Scientist: The target is the 16S rRNA-processing protein RimM from Gammaproteobacteria: MPQLEEGDYYWKDLMGCQVVTTEGYDLGKVVDMMETGSNDVLVIKANLKDAFGIKERLVPFLDGQVIKKVDLTTRSIEVDWDPGFLTTG

The starting nanobody is: DVQLVESGGGSVQAGGSLRLSCAASGRTSDIIIMAWFRQAPGKEREFVVAIIPSGGGTSYADSVKGRFTISVDNAKDTVYLQMNSLKPEDTAVYYCAALTYSRRTKKFSDYWGLGTQVTVSS

Predicted starting complex, target first:
Amino acid sequence: MPQLEEGDYYWKDLMGCQVVTTEGYDLGKVVDMMETGSNDVLVIKANLKDAFGIKERLVPFLDGQVIKKVDLTTRSIEVDWDPGFLTTG
Amino acid sequence: DVQLVESGGGSVQAGGSLRLSCAASGRTSDIIIMAWFRQAPGKEREFVVAIIPSGGGTSYADSVKGRFTISVDNAKDTVYLQMNSLKPEDTAVYYCAALTYSRRTKKFSDYWGLGTQVTVSS
Repeated sequence: MPQLEEGDYYWKDLMGCQVVTTEGYDLGKVVDMMETGSNDVLVIKANLKDAFGIKERLVPFLDGQVIKKVDLTTRSIEVDWDPGFLTTG
Repeated sequence: DVQLVESGGGSVQAGGSLRLSCAASGRTSDIIIMAWFRQAPGKEREFVVAIIPSGGGTSYADSVKGRFTISVDNAKDTVYLQMNSLKPEDTAVYYCAALTYSRRTKKFSDYWGLGTQVTVSS
């Protein structure tokens, strides 16, 4: 659910949310946001057993295309994202 | 597509400084994130720092906060990594990476440089 003050709401309310892809892959938890006011990026700390061996992921906060659902009751974010981006060359 | 070329690596004593550059070419207007990763021998590749070139937003790994600074020169499509107070634990190959988004195809792609060696001796 969005809150009344949109800018403050997105940053502080997203910290610690679990991020899961639409295909069910657990990307980890939000630990930071790269803010510009318009082209924000979530920084996600991956689980210790992440299949790609990565510690952190970067997921663009593109509402609708990438960000499919934000559920602050369950503290979760559903994203359409390839877990392999920016993990290995 | 996008090509990334790192430079500026080398050897320094602990406590020293180095400045890395990553020059991007090709479809650079599609770049939405520029980042540095590093890989030490026998370890997984790890995130170091990223920047959103259009707005300057940054994120640093905890291990480098306060010591490393990323910046961008959009006229040259180049990002810089100023590395100060270097430690032996910073020894690694440093890779430049970019994430692109095509508005035409609605697709994301990632691109990687070949890396530049940084060696910090005690």

Numbering runs sequentially along each chain, without an antibody scheme. How does the nanobody sit?

Colleague: All structures and binding effects here are computed, not measured. CDR2 lies over the target's Met34 and Val41, while CDR3 covers a hydrophobic patch around its Pro60, Trp81 and Phe85. CDR1 and the framework also touch, with binder Trp112 against target Leu86.

Scientist: What does a mutant with Ile52Leu and Ser59Tyr in CDR2 and Tyr101Gly in CDR3 do?

Colleague: It is predicted to boost binding and becomes the working design. Leu52 keeps target Met34, Thr36 and Val41 but leaves Asn39 and Asp40. Tyr59 gives up serine's hydrogen bond to target Asp32 and lies across Asp32, Met34 and Val43, while Gly101 lets go of target Gln65. The ring's broader coverage may help, but the substitutions share the credit.

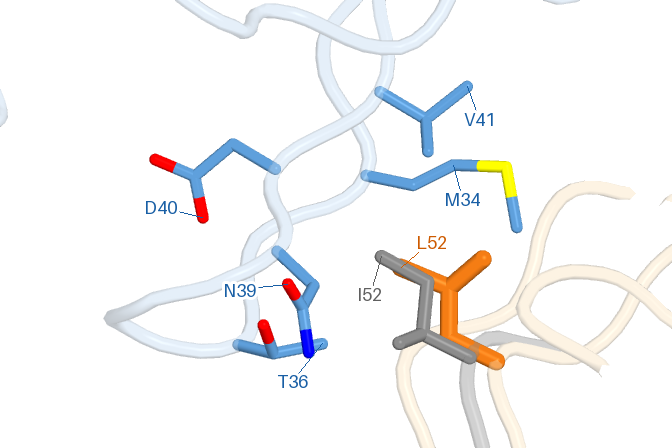
Ile52Leu near target Met34, Thr36 and Val41, with the old side chain gray, the new one orange and target residues blue. These views use one predicted model apiece and draw its polar contacts as dashes; only those that persist from model to model count as bonds in the text.

Scientist: What about Gly55Asp and Tyr59Ser in CDR2, with Phe108Tyr in CDR3?

Colleague: That is predicted to diminish binding sharply, and no reliable pose emerges. The mutant adds charge near target Thr36, removes the ring over target Met34 and puts a hydroxyl on the phenylalanine covering target Trp81 and Phe85. Any of these could matter.

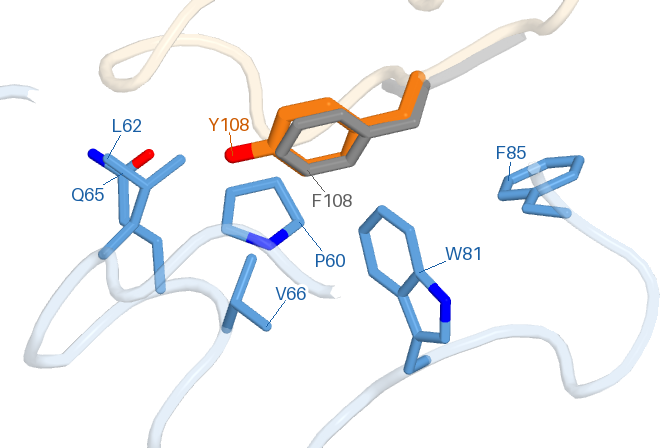
Phe108Tyr beside target Val66, Trp81 and Phe85.

Scientist: Suppose Leu52Ile and Tyr59Ser restore the original CDR2.

Colleague: The reversal is predicted to diminish binding greatly. Ile52 touches the same residues as leucine. Ser59 regains its hydrogen bond to target Asp32 but no longer reaches Val43, and binder Ile33 loses target Leu86. This suggests the earlier gain comes from the CDR2 pair.

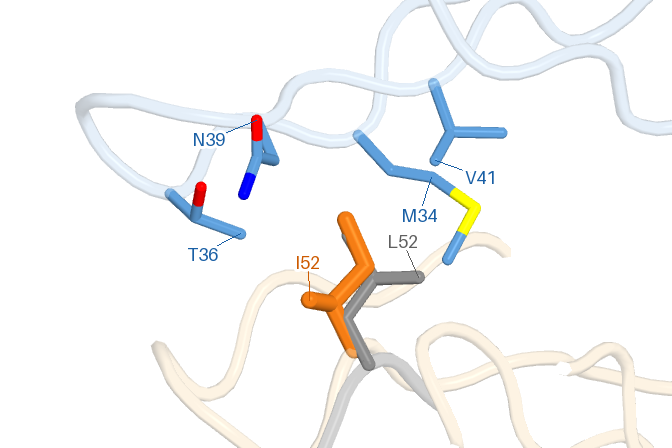
Leu52Ile beside target Met34, Thr36 and Val41.

Scientist: And Leu99Trp with Phe108Ser, both in CDR3?

Colleague: They are predicted to diminish binding severely. Both original side chains rest on target Trp81 and Phe85. The mutant docks differently, with Trp99 against target Tyr25, Asp50 and Ala51, and Ser108 hardly engaged. Enlarging one and shrinking the other probably spoils the fit to the hydrophobic patch.

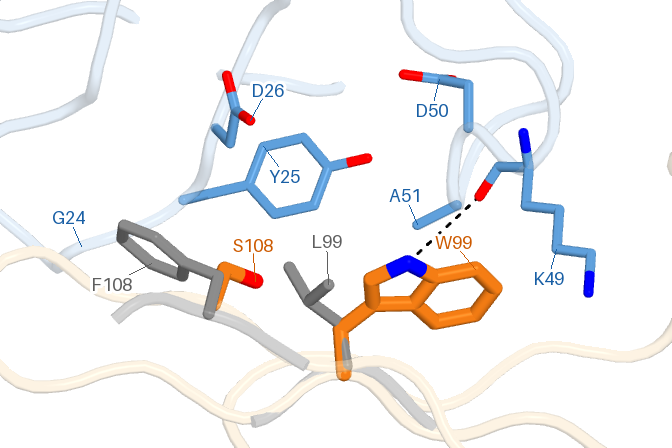
Leu99Trp and Phe108Ser near target Tyr25, Asp50 and Ala51, with the old binder laid onto the new pose.

Scientist: How does Leu52Trp fare with Lys106Leu in CDR3?

Colleague: The pair is predicted to diminish binding heavily, leaving no dependable model of the complex. Tryptophan may be too bulky for leucine's place among target Met34, Thr36 and Val41, though replacing the lysine against target Gln65 could also contribute.

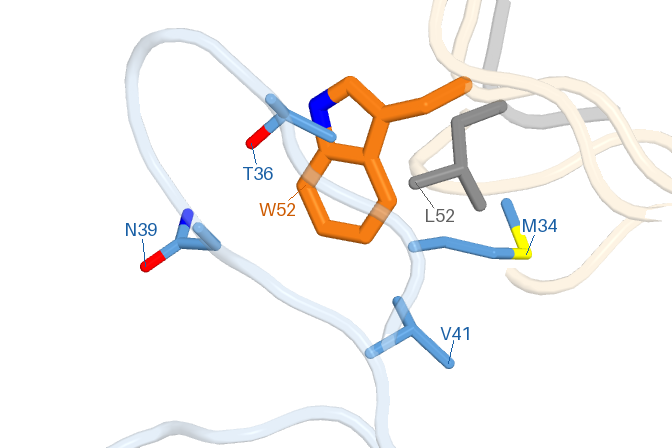
Leu52Trp beside target Met34, Thr36 and Val41.

Scientist: Take Ser54Ala with Tyr59Ser, in CDR2.

Colleague: This mutant is predicted to diminish binding substantially. Alanine cannot make Ser54's hydrogen bond to target Asn39, and Ser59 keeps only Met34 among the tyrosine's partners. Binder Ile33 and Arg45 also lose contacts with the target's tail. The recurring loss with Ser59 hints that the ring matters.

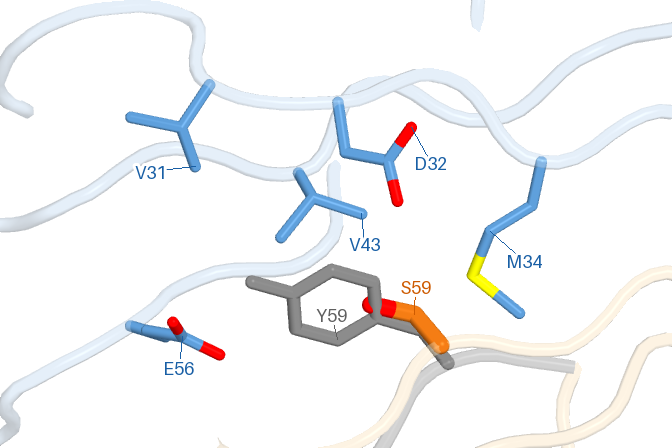
Tyr59Ser near target Asp32, Met34 and Val43.

Scientist: What happens with Ile51Val in CDR2 and Phe108Tyr?

Colleague: Together they are predicted to diminish binding. Position 51 only grazes target Met34 either way. Tyr108 stays on the hydrophobic patch but loses target Gln65. Its hydroxyl may be poorly accommodated there, although the valine could affect the fold beneath the loop.

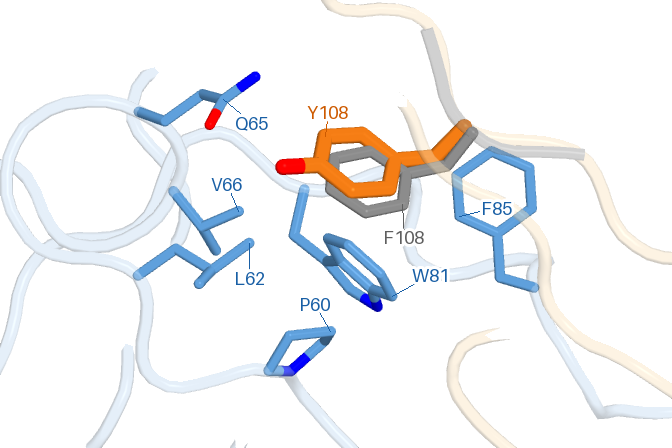
Phe108Tyr among target Leu62, Gln65, Trp81 and Phe85.

Scientist: What about Ala50Gly in CDR2 with Gly101Tyr?

Colleague: These are predicted to boost binding, and the mutant becomes the working design. Gly50 largely withdraws from target Met34. The restored Tyr101 lies against target Leu62 and Gln65, hydrogen-bonding to the latter. The backbone of binder Lys106 bonds to Gln65 again, and binder Phe108 trades target Leu62 for Pro60. A better anchored CDR3 is a plausible reason, but glycine's share is unknown.

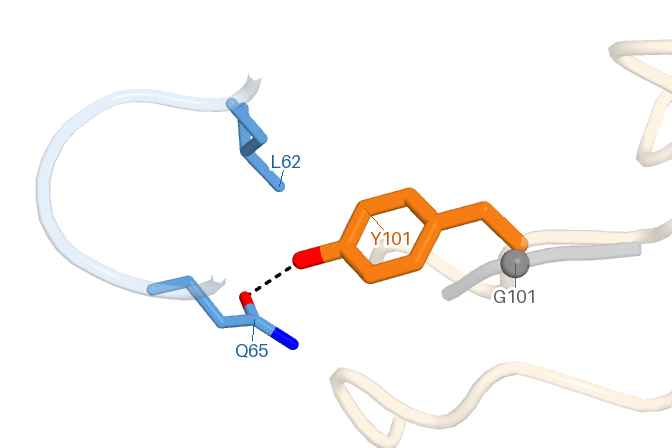
Gly101Tyr beside target Leu62 and Gln65.

Scientist: From there, what do Gly55Asp, Tyr59Arg and Leu99Asp do?

Colleague: They are predicted to diminish binding drastically, with no convincing pose. All three introduce charge. Aspartate seems especially ill suited to leucine's spot on target Pro60, Trp81, Phe85 and Leu86, since burying a carboxylate costs it its surrounding water.

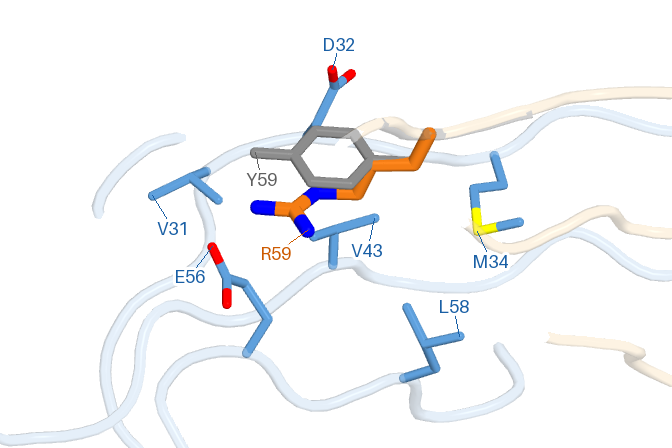
Tyr59Arg near target Asp32, Met34 and Val43, with the mutant laid onto the earlier design's pose.

Scientist: And Gly50Arg with Phe108Ser?

Colleague: That combination is also predicted to diminish binding greatly, and its placement is uncertain. Arginine may crowd target Met34, while serine is too small to replace a ring spanning target Pro60, Val66, Trp81 and Phe85.

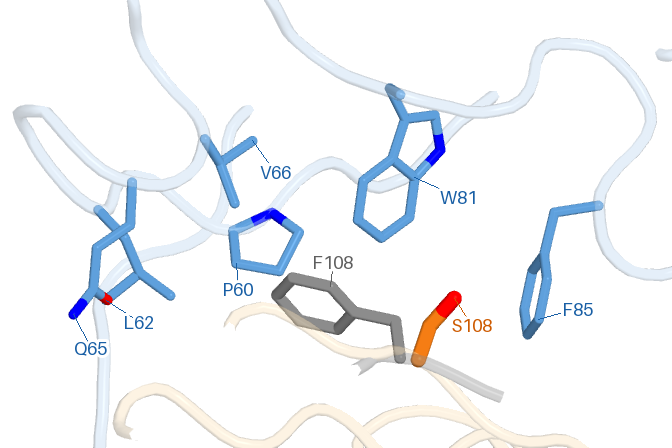
Phe108Ser near target Pro60, Val66, Trp81 and Phe85.

Scientist: How about Leu52Met and Ser54Thr, plus Ser109Ile in CDR3?

Colleague: The three are predicted to diminish binding. Met52 keeps leucine's partners and adds target Asn39, while positions 54 and 109 remain at the fringe, by target Thr36 and Phe85 respectively. The contacts don't explain the decline.

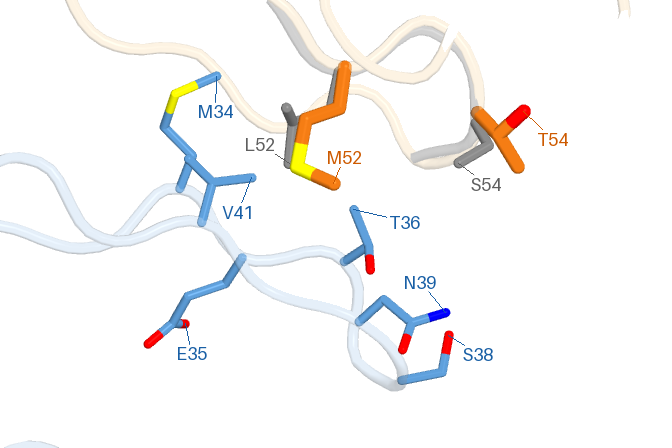
Leu52Met and Ser54Thr near target Met34, Thr36 and Asn39.

Scientist: What if Phe108Tyr comes with Ser109Gly?

Colleague: The mutant is predicted to diminish binding. Tyr108 retains phenylalanine's partners and position 109 stays peripheral, but binder Ile33 loses target Leu86 and binder Tyr101 loses target Leu62. The added hydroxyl or a more flexible backbone may unsettle the loop.

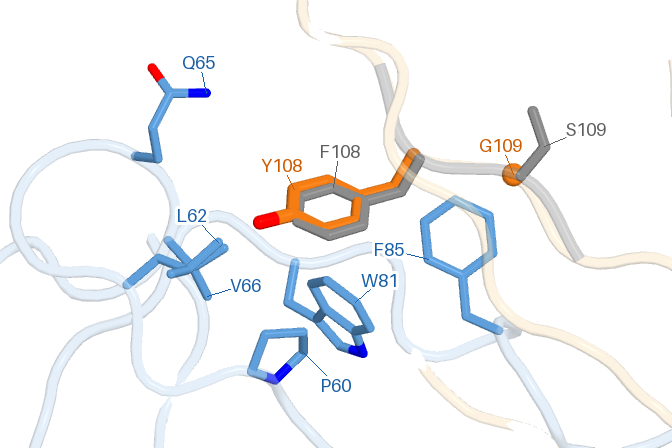
Phe108Tyr and Ser109Gly near target Pro60, Trp81 and Phe85.

Scientist: Consider Gly55Ala, Tyr59Phe and Ser109His.

Colleague: These are predicted to diminish binding sharply, and no trustworthy pose remains. Phenylalanine keeps the ring but lacks the hydroxyl of the tyrosine lying by target Asp32. The other two positions hardly touch the target, though Gly55 may allow a backbone turn that alanine resists. The cause is unresolved.

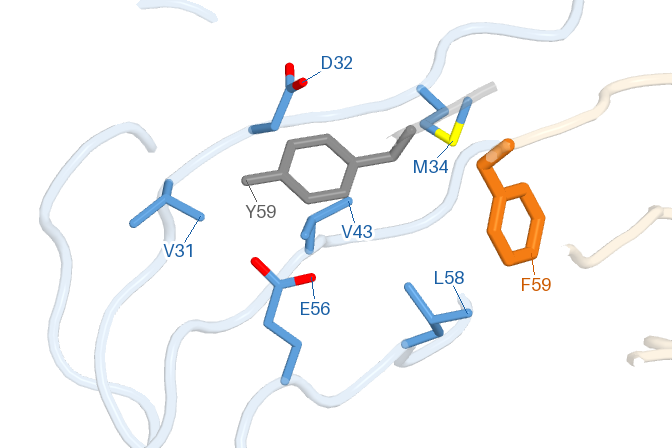
Tyr59Phe near target Asp32, Met34 and Val43.

Scientist: What comes of Tyr101Leu and Asp110Phe in CDR3?

Colleague: They are predicted to diminish binding severely, without a settled pose. Neither new side chain can hydrogen-bond, as Tyr101 does to target Gln65 and Asp110 does to the backbone of target Leu86. The edges of the hydrophobic patch seem to reward polar groups.

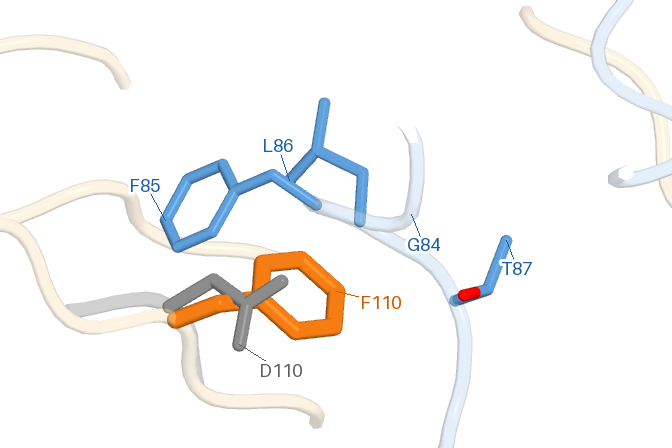
Asp110Phe beside target Phe85 and Leu86.

Scientist: And Leu52Val with Leu99Met?

Colleague: This pairing is predicted to diminish binding. The shorter Val52 no longer reaches target Val41, whereas Met99 keeps all of leucine's partners. Target Leu86 gains packing from binder Asp110 but loses it from binder Ile33. Lost reach at 52 or methionine's flexibility could be responsible.

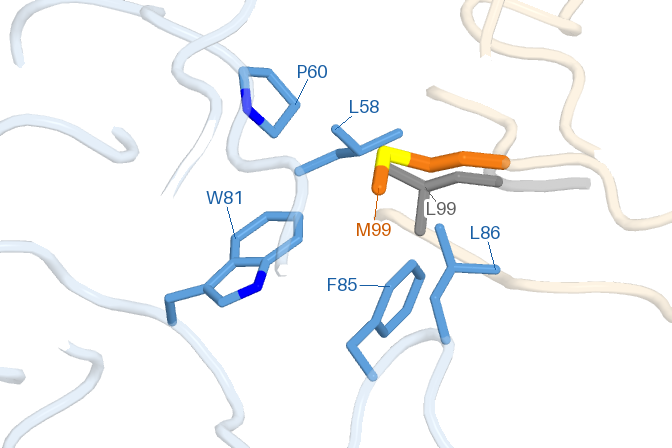
Leu99Met among target Pro60, Trp81, Phe85 and Leu86.

Scientist: What about Ser54Asn, with Ala97Leu and Asp110Asn in CDR3?

Colleague: The set is predicted to diminish binding heavily, and the docking becomes unreliable. Ser54 makes little contact in the working design. Leucine may crowd the space where Ala97 brushes target Leu86, and neutral asparagine may weaken Asp110's hydrogen bond to that residue's backbone.

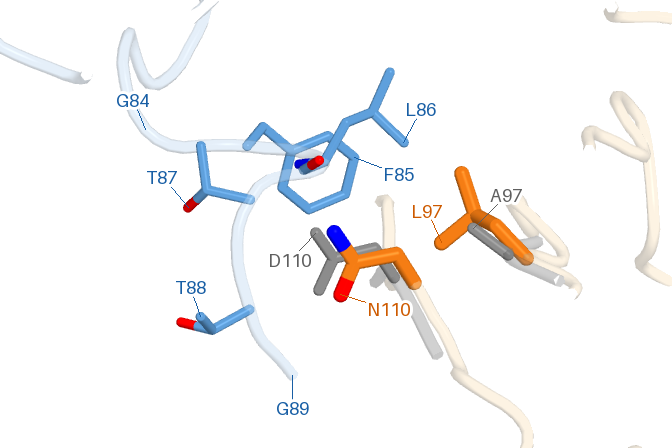
Asp110Asn and Ala97Leu near target Phe85, Leu86 and Thr87.

Scientist: How do Leu52Tyr and Thr58Asn in CDR2 fare alongside Phe108Tyr?

Colleague: They are predicted to diminish binding greatly, giving no credible pose. Thr58 only skims target Met34. Other mutants with Tyr108 still dock, so I suspect the large ring at 52, which echoes the result with tryptophan.

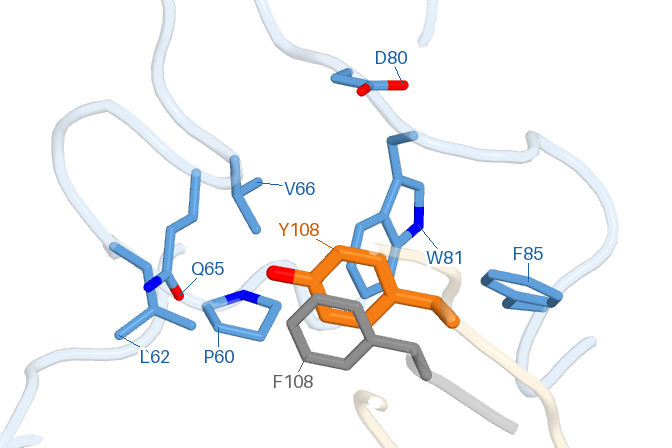
Phe108Tyr near target Pro60, Val66, Trp81 and Phe85.

Scientist: And Leu52Met with Asp110Glu?

Colleague: The mutant is predicted to diminish binding substantially. Met52 extends to target Asn39 and Asp40, and Glu110 keeps the backbone hydrogen bond. However, binder Ile33 and Leu99 both lose target Leu86, and binder Trp112 loses target Thr87. The longer glutamate may displace the target's tail.

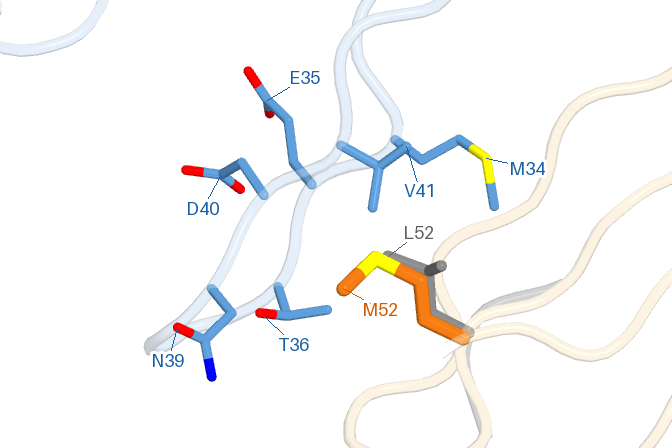
Leu52Met near target Met34, Asn39, Asp40 and Val41.

Scientist: Which design comes out best overall?

Colleague: The working design carrying Ala50Gly, Ile52Leu and Ser59Tyr, with the original Tyr101 restored. It is predicted to bind far better than the start, with a confidently modelled interface: DVQLVESGGGSVQAGGSLRLSCAASGRTSDIIIMAWFRQAPGKEREFVVGILPSGGGTYYADSVKGRFTISVDNAKDTVYLQMNSLKPEDTAVYYCAALTYSRRTKKFSDYWGLGTQVTVSS

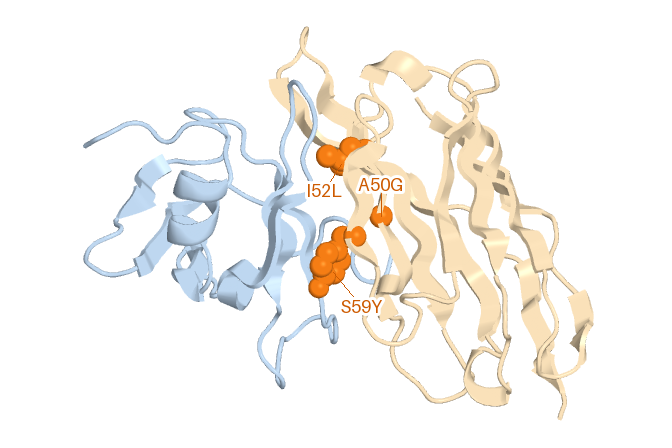
The final complex, with the target pale blue, the binder pale orange and side chains that differ from the start as orange spheres.

Scientist: So what does this target want from a binder?

Colleague: The predictions favor two well-fitted hydrophobic contacts with polar edges. Over the target's Met34, Val41 and Val43, they favor a medium aliphatic leucine at binder position 52 and an aromatic tyrosine at 59, with small residues at 50 and 55. On the target's Pro60, Trp81 and Phe85, they favor binder Leu99 and Phe108. Around that patch, binder Tyr101 hydrogen-bonds to target Gln65, the short Asp110 bonds to the backbone of target Leu86, and framework Trp112 covers the tail.

They disfavor large rings at 52, serine at 59, charge or extra bulk at 99, serine or tyrosine at 108, and replacing Asp110. Because the substitutions come in groups, each of these single-position preferences remains an inference.